# Fitting a minibinder to a bacterial relaxase domain

The target is a bacterial protein containing a relaxase/mobilization nuclease domain. Its binding site spans several strands, a helical segment and the adjoining loops. The binder is a helical miniprotein of 92 residues. All structures here are computed, and every change in binding is a prediction rather than a measurement.

Target sequence: MANIKFIAVSRSLSGILDYVTNREKTVERLISGVNCVAQTAQDEFEAVKKQFHKTDGRSYYHIVQAFAPDDPLDFDTAHEIGLKFAKYFKGYQCVVVTHMNTAHIHNHIIMNSVNFKNGQKFHQSAREMQQAK

Starting binder sequence: NIKELFKEVKDLLKELREESKKSPELEKKFNDLDDEYNETKSIYKMAKKEYKEVSSEGMKFIYQELMDPSKYLLKRAKRLLKEIKRELKELQ

A model of the two together, with the target as the first chain:
């Protein structure tokens, strides 16, 4: 079982992307893009926002998915679970990063607030968070 | 400690706000850091409050992980604000 929290964020992506991809916490194979290339995600997220004229307000969602410390997951399996969770949100670009150096294996998922197909802003609900488990 | 970092960044923002307007490029960088500071403060305060109130170890970990970026982002903001300060002196 994973605990999951969504945080809607208005600040720029560069700081949080720099934080989550820090090599003290993760390695290259545990950094992935969904509908984007992780290394260029900041530019790709901004391009979608500009395309649909939605560059103000909520910039992205920071999602933390944490597994229990006694969960028998290895890091690669935890990463695949994060990818599967991110892919549940059709039409959104995500960066998925698995962190290895804490008591809980956990994923940071950075999701664009604007759908790349139709420009709709993401609106989360408490029921969607519970059902995504 | 994080209280000291919040104060240091707040003081730098206060010091540089008017002078940053001398350059459109530096003003944009300043405004981005000001926004980042304010939202980092908001998220940190929420996560700290929730950490104390939740009973679940898993949720306590989640809120702790939401606080961890705050120190990193404040250190980054401090460094970048000092770079803006140096660049403003070079315009004189």
């Amino acid at each position: 079982m994973a605990n999951i929290k969504f945080i809607a964020v208005s600040r720029s992506l560069s700081g949080i992307l720099d934080y989550v991809t820090n090599r003290e916490k993760t390695v290259e194979r545990l950094i992935s893009g969904v509908n984007c290339v992780a290394q260029t995600a900041q530019d790709e997220f901004e391009a979608v926002k500009k395309q649909f004229h939605k560059t103000d307000g909520r910039s992205y969602y920071h999602i933390v998915q944490a597994f229990a410390p006694d969960d028998p997951l290895d890091f690669d399996t935890a990463h695949e679970i994060g990818l599967k969770f991110a892919k549940y949100f059709k039409g959104y670009q995500c960066v998925v990063v698995t962190h290895m150096n804490t008591a809980h294996i956990h994923n940071h998922i950075i999701m664009n607030s604007v759908n790349f197909k139709n420009g709709q802003k993401f609106h989360q609900s408490a029921r969607e968070m519970q059902q995504a488990k | 400690n994080i209280k000291e970092l919040f104060k240091e960044v707040k003081d730098l923002l206060k010091e540089l706000r008017e002078e940053s307007k001398k350059s459109p490029e530096l003003e944009k960088k300043f405004n981005d850091l000001d926004d980042e500071y304010n939202e980092t403060k908001s998220i940190y305060k929420m996560a700290k409050k929730e950490y104390k109130e939740v009973s679940s170890e898993g949720m306590k970990f989640i809120y702790q992980e939401l606080m961890d970026p705050s120190k990193y982002l404040l250190k980054r903001a401090k460094r970048l604000l000092k770079e803006i300060k140096r660049e403003l002196k070079e315009l004189q």

At the outset, the binder's second helix lies along the target from Ile7 to Arg11. Its third helix covers strand residues including Lys5, Val64 and His106, and continues to the target helix bearing Gly15, Asp18 and Tyr19. Each trial modifies the current lead, the best design so far, and its replacements are kept only if predicted binding improves.

## Trial 1: Ser56

Alanine in place of Ser56 draws a predicted verdict of a large loss. This binder loop residue only grazes the target's Asn3, yet the variant has no reliably modelled binding position. So slight a contact hardly explains the result. Serine often caps the start of a helix, and it may do so here for the third helix.

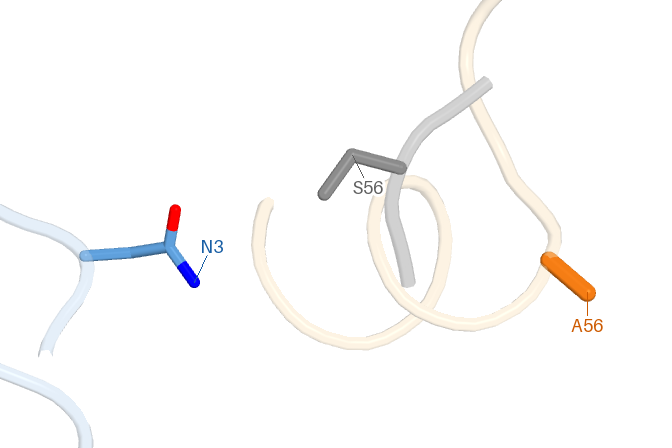
Alanine in place of Ser56, overlaid on the earlier design's pose near Asn3, with the old side chain gray, the new one orange and the target blue. Only one of the repeated predictions is pictured each time, with dashes for its possible hydrogen bonds; the text goes by what most predictions agree on, which may be fewer bonds.

## Trial 2: Ile43 and Met67

With asparagine in place of Ile43 and phenylalanine in place of Met67, the predicted interaction gains strength. In the second helix, Ile43 rests against the target's Ile7, whereas asparagine only brushes Ile7 and Ala8. Position 67, in the third helix, makes no lasting target contact in either form. The binder's Glu39 gains hydrogen bonds to the target's Ser12, while Leu66 and Pro69 give up some packing. Neither replacement can be credited alone, and both enter the current lead.

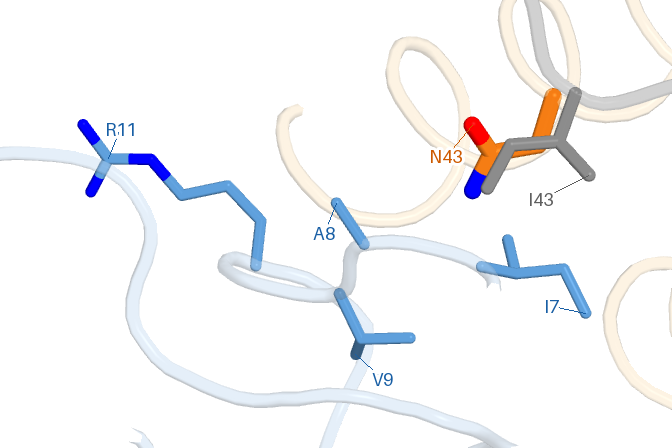
Asparagine in place of Ile43, with target residues Ile7, Ala8, Val9 and Arg11.

## Trial 3: Phe61

With methionine in place of Phe61, the binder's modelled hold on the target loosens sharply. Both side chains reach from the third helix to the target's His104, so the contacts leave the loss unexplained. A flat, rigid ring may suit the histidine better than a flexible chain does.

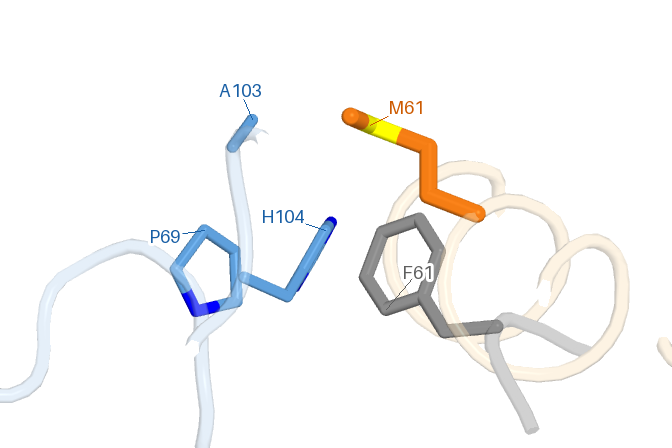
Methionine in place of Phe61, with target residues Pro69, Ala103 and His104.

## Trial 4: Leu73

Predicted affinity with glutamine in place of Leu73 stands far below that of the current lead. Leucine, late in the third helix, lies against the target's Gly15 and Ile16, which glutamine merely skims. Nearby, the binder's Tyr72 and Arg76 lose their polar links to the target's Asp18, as does Asp68 to Tyr19. A polar amide is probably a poor cover for this nonpolar patch.

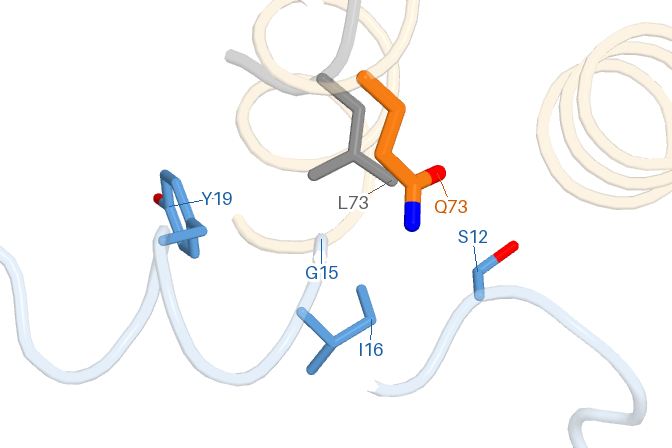
Glutamine in place of Leu73, with target residues Ser12, Gly15, Ile16 and Tyr19.

## Trial 5: Glu65

Glycine in place of Glu65 is expected to weaken binding greatly. The glutamate, in the third helix, packs against the target's His106 and hydrogen-bonds to it. Glycine loses both interactions and may also destabilize the helix. The binder's Phe61 finds new contacts, but Glu39 loses its bonds to the target's Ser12.

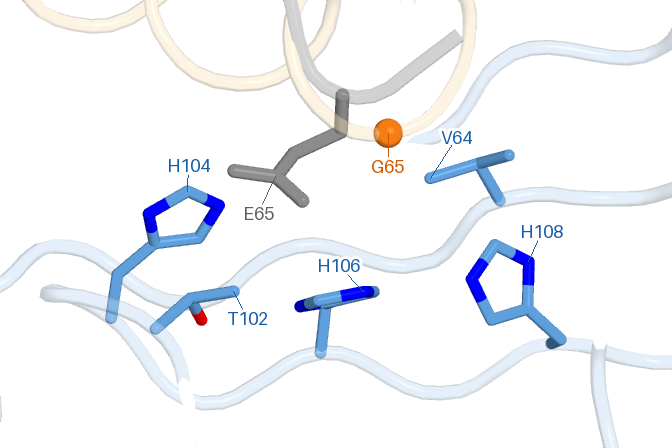
Glycine in place of Glu65, with target residues Val64, Thr102, His104, His106 and His108.

## Trial 6: Glu39

The model suggests that leucine in place of Glu39 lowers affinity. From the second helix, glutamate hydrogen-bonds to the target backbone at Ser10, Arg11 and Ser12. Leucine packs along the target from Ala8 to Ser10 but has no polar group to offer this loop. New hydrogen bonds from the binder's Asp35 and Glu65 apparently do not compensate.

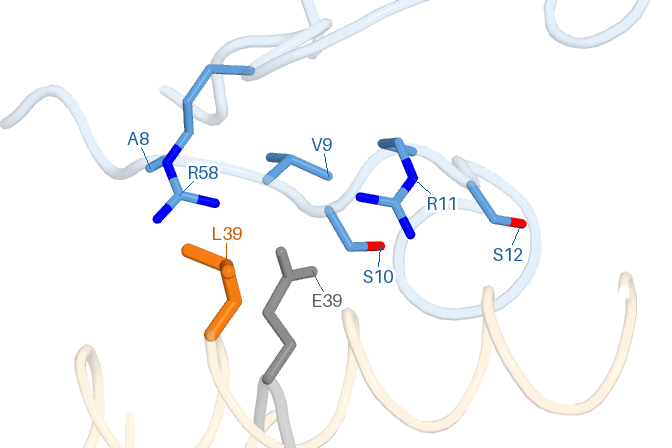
Leucine in place of Glu39, with the target stretch from Ala8 to Ser12 and its Arg58.

## Trial 7: Glu65

For aspartate in place of Glu65, the computed verdict is a large loss. Aspartate retains the charge, the packing and the hydrogen bond to the target's His106. Elsewhere, the binder's Glu39 loses its bonds to the target's Ser12, and Ile62 leaves Ile4. The shorter side chain may reach the histidine only by shifting the binder.

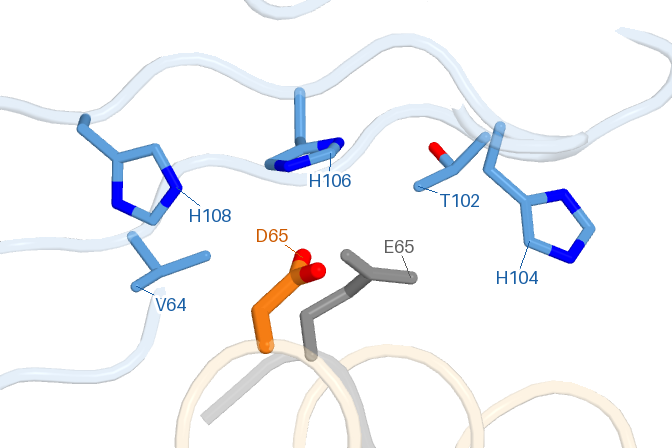
Aspartate in place of Glu65, with target residues Val64, Thr102, His104, His106 and His108.

## Trial 8: Met46

With serine in place of Met46, the modelled interaction loses strength against the current lead. This second-helix methionine only brushes the target's Ile7, and serine makes no sustained contact. The binder's Glu65 gains a bond to the target's His108, but Glu39 and Asp68 lose bonds to Ser12 and Tyr19. Methionine's bulk may help support the binder's helices.

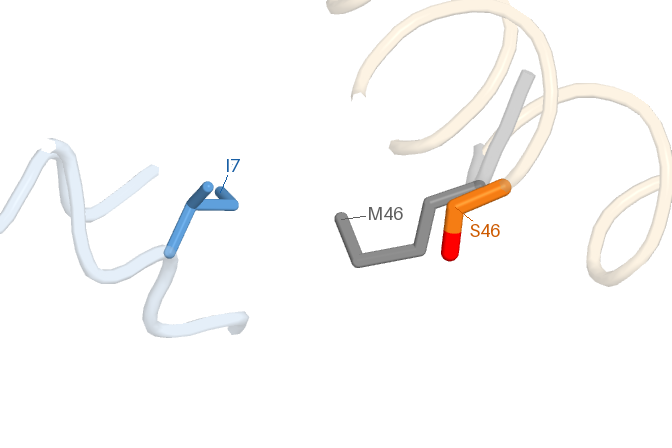
Serine in place of Met46, with the target's Ile7.

## Trial 9: Leu73

With methionine in place of Leu73, the predicted hold loosens greatly. Methionine still covers the target's Gly15 and Ile16, although the binder's Asp68 loses a hydrogen bond to the target's Tyr19 and a salt bridge to Lys25. Taken with the glutamine result, this suggests that leucine's branched shape matters as well as its nonpolar character.

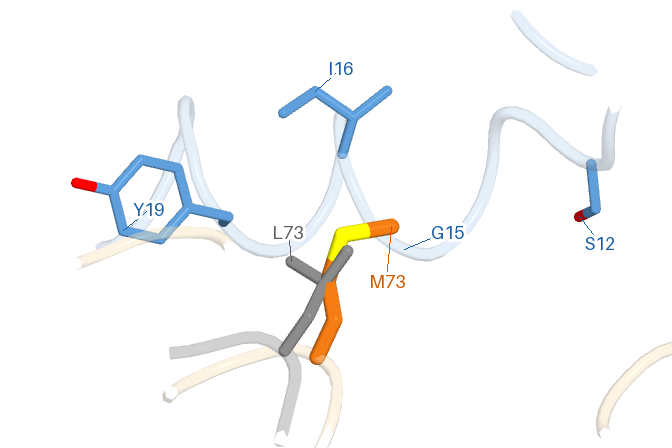
Methionine in place of Leu73, with target residues Ser12, Gly15, Ile16 and Tyr19.

## Trial 10: Glu65

Computed affinity with asparagine in place of Glu65 falls far below that of the current lead. The bond to the target's His106 survives, but other links go, including the salt bridge from the binder's Glu50 to the target's Lys5. Glycine, aspartate and asparagine are all shorter than glutamate, so reach is a likely requirement here.

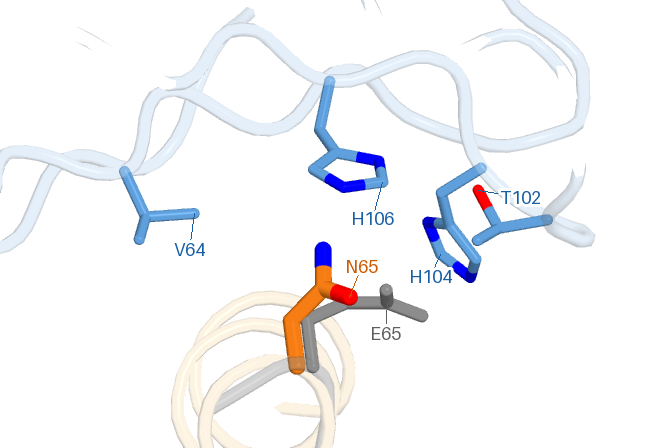
Asparagine in place of Glu65, with target residues Val64, Thr102, His104 and His106.

## Trial 11: Phe61

Tryptophan in place of Phe61 is expected to weaken binding severely. Phenylalanine sits against the target's His104, whereas the variant cannot be placed on the target with confidence. The larger ring may be hard to accommodate in this particular design, but no dependable contacts are available to show it.

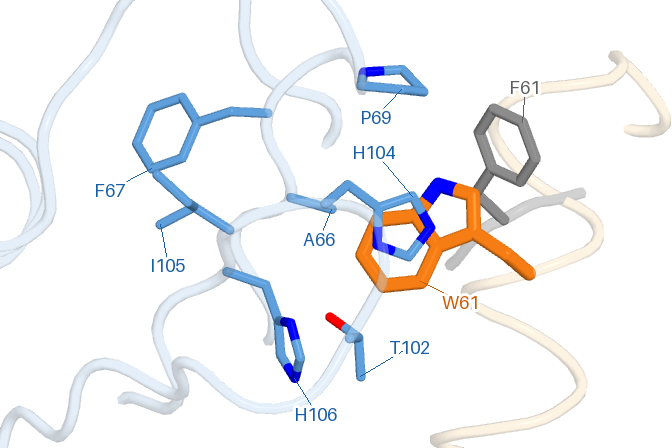
Tryptophan in place of Phe61, overlaid on the earlier design's pose near target residues including Ala66, Thr102, His104 and His106.

## Trial 12: Tyr72

The model suggests that glutamine in place of Tyr72 leaves affinity much lower than before. This third-helix tyrosine packs against the target's Asp18 and Tyr19 and hydrogen-bonds to Asp18 and Asn22. Glutamine keeps only the Tyr19 contact. Though polar, it probably cannot match a ring that both covers the surface and holds out a hydroxyl.

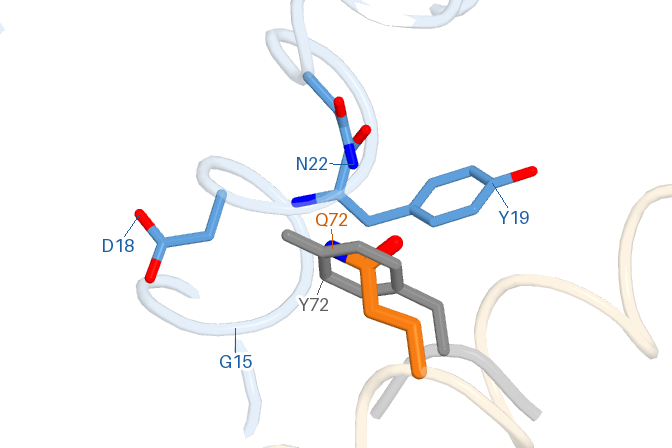
Glutamine in place of Tyr72, with target residues Gly15, Asp18, Tyr19 and Asn22.

## Trial 13: Ile62 and Tyr72

For valine in place of Ile62 together with leucine in place of Tyr72, the predicted verdict is a large loss. Ile62, in the third helix, spans the target's Asn3, Ile4, Lys5, Val64 and Ala66, and the smaller valine misses Ile4 and Ala66. Leucine touches the target's Tyr19 but forfeits tyrosine's hydrogen bonds. Either replacement, or both, could be responsible.

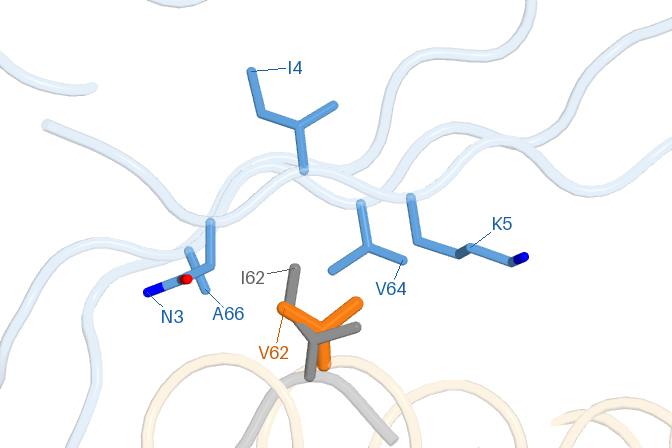
Valine in place of Ile62, with target residues Asn3, Ile4, Lys5, Val64 and Ala66.

## Trial 14: Ile62

With asparagine in place of Ile62, the computed interaction loses much of its strength. Isoleucine's broad contact with the target's strands gives way to a complex with no trustworthy arrangement. Burying an amide against the target's nonpolar Val64 and Ala66 would plausibly be costly.

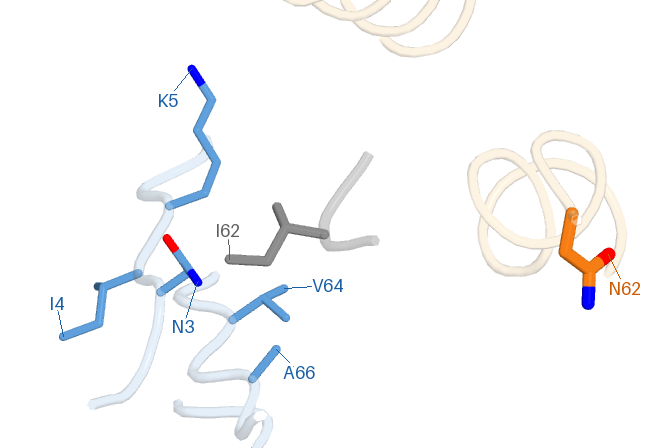
Asparagine in place of Ile62, overlaid on the earlier design's pose near target residues Asn3, Ile4, Lys5, Val64 and Ala66.

## Trial 15: Pro69

With isoleucine in place of Pro69, the predicted hold tightens. Proline touches the target's Tyr19, and isoleucine reaches Ile16 as well. The binder's Glu65 gains contact with the target's Tyr19 and a bond to His108, though Glu39 lets go of Arg11. Added nonpolar surface may help, as may removing a proline from the middle of the third helix. Ile69 joins the current lead.

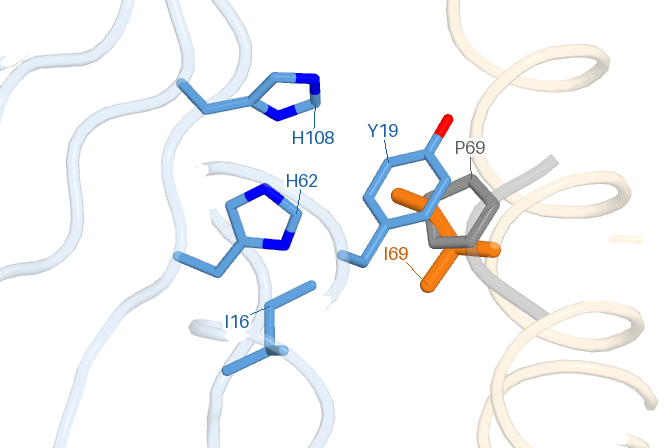
Isoleucine in place of Pro69, with target residues Ile16, Tyr19, His62 and His108.

## Trial 16: Ile62

Modelled affinity with alanine in place of Ile62 stands far below that of the current lead. Alanine only grazes the target's Lys5 and Val64, and the binder's Ile69 slips off the target's Ile16. The variants at position 62 together point to a need for nonpolar bulk over the strands.

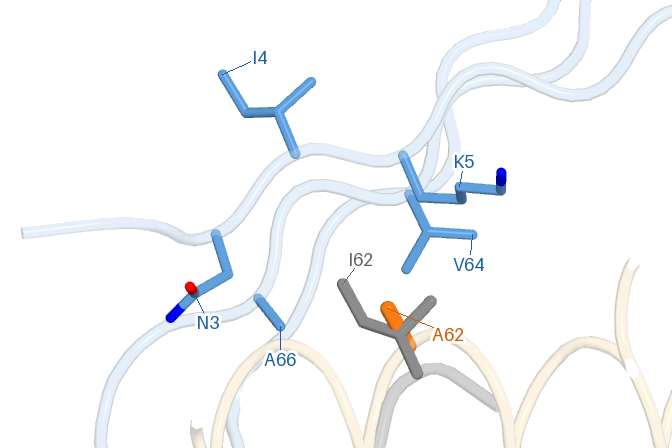
Alanine in place of Ile62, with target residues Asn3, Ile4, Lys5, Val64 and Ala66.

## Trial 17: Glu57

Proline in place of Glu57 is expected to leave binding about as it is. Glutamate has only a glancing contact with the target's His104, and proline has no persistent one. The position opens the third helix, where proline is usually tolerated. The current lead keeps Glu57.

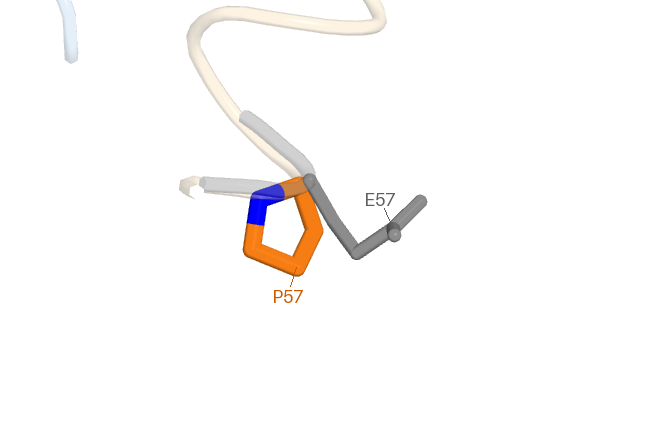
Proline in place of Glu57, with no target residue near enough to draw.

## Trial 18: Ala47

The model suggests that leucine in place of Ala47 raises affinity. Alanine, in the second helix, has no regular target contact, and leucine just reaches the target's Lys5. The binder's Glu39 regains the target's Arg11, while Ile69 loses Ile16 and Leu66 loses Lys5. These exchanges do not clearly explain the gain, which may reflect better packing within the binder. Leu47 is carried forward.

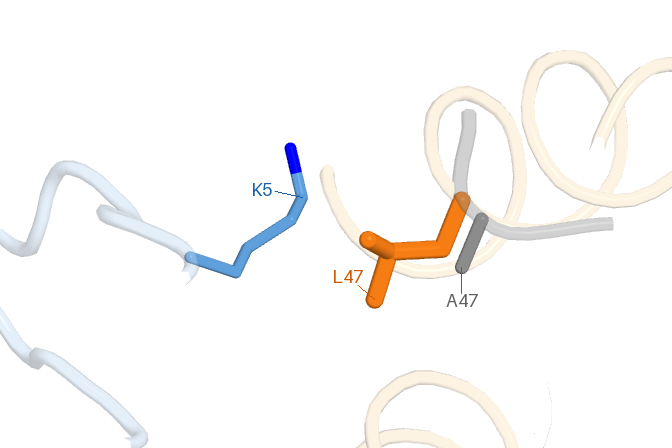
Leucine in place of Ala47, with the target's Lys5.

## Trial 19: Glu36 and Phe61

For glutamine in place of Glu36 together with tryptophan in place of Phe61, the predicted verdict is neutral. Glutamine, in the second helix, adds the target's Arg11 to the existing Ser12 contact. Tryptophan matches phenylalanine's packing on the target's Ala66, Thr102, His104 and His106, though the binder's Glu65 loses some packing. The contrast with trial 11 could arise from Gln36 or from the intervening Ile69 and Leu47. Neither replacement is kept.

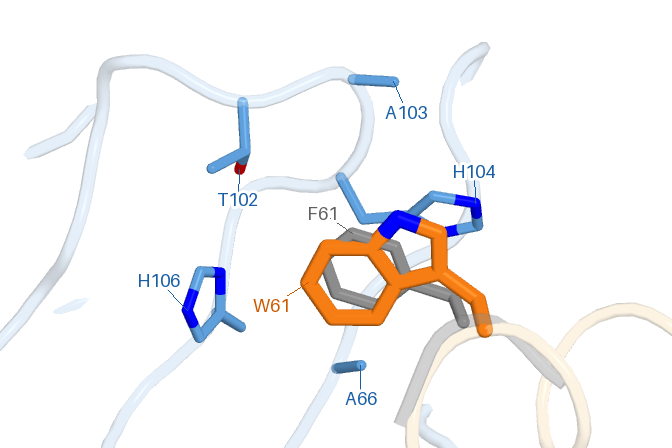
Tryptophan in place of Phe61, with target residues Ala66, Thr102, Ala103, His104 and His106.

## What the target asks of a binder

The best design comes from trial 18 and carries Asn43, Leu47, Phe67 and Ile69. It is predicted to bind far better than the starting design, and its interface is modelled with confidence.

Final binder sequence: NIKELFKEVKDLLKELREESKKSPELEKKFNDLDDEYNETKSNYKMLKKEYKEVSSEGMKFIYQELFDISKYLLKRAKRLLKEIKRELKELQ

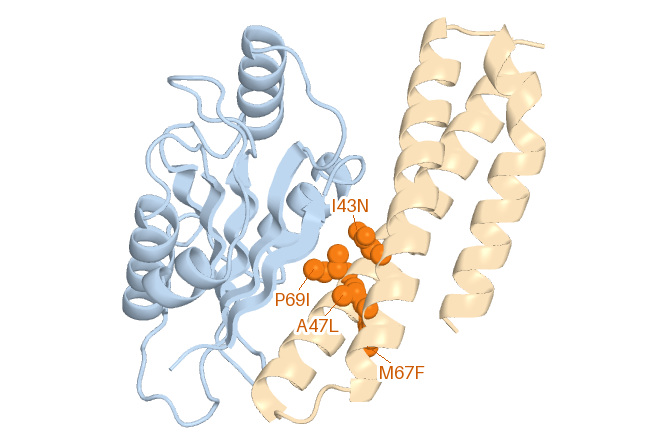
The final complex, with the target pale blue, the binder pale orange and side chains that differ from the start as orange spheres.

The predictions favor a third helix with closely fitted nonpolar side chains: isoleucine at 62 over the target's strands, isoleucine rather than proline at 69 against its Tyr19, and leucine at 73 over its Gly15. Position 61 suits an aromatic ring beside the target's His104, with phenylalanine the safer choice and tryptophan tolerated in only one setting.

The favored polar anchors are a full-length glutamate at 65 for the target's Tyr19, His106 and His108, tyrosine at 72 for its Asp18, and glutamate at 39 for the loop from Ser10 to Ser12. Salt bridges from the binder's Glu50 and Arg76 to the target's Lys5 and Asp18 accompany them, though neither residue is varied here.

The predictions argue against shortening positions 62 or 65, putting an unbranched chain at 73, or removing the hydrogen-bonding groups at 39 and 72. They also favor keeping the binder's Ser56 and Met46 and a larger nonpolar residue at 47, even though these positions have little direct contact with the target.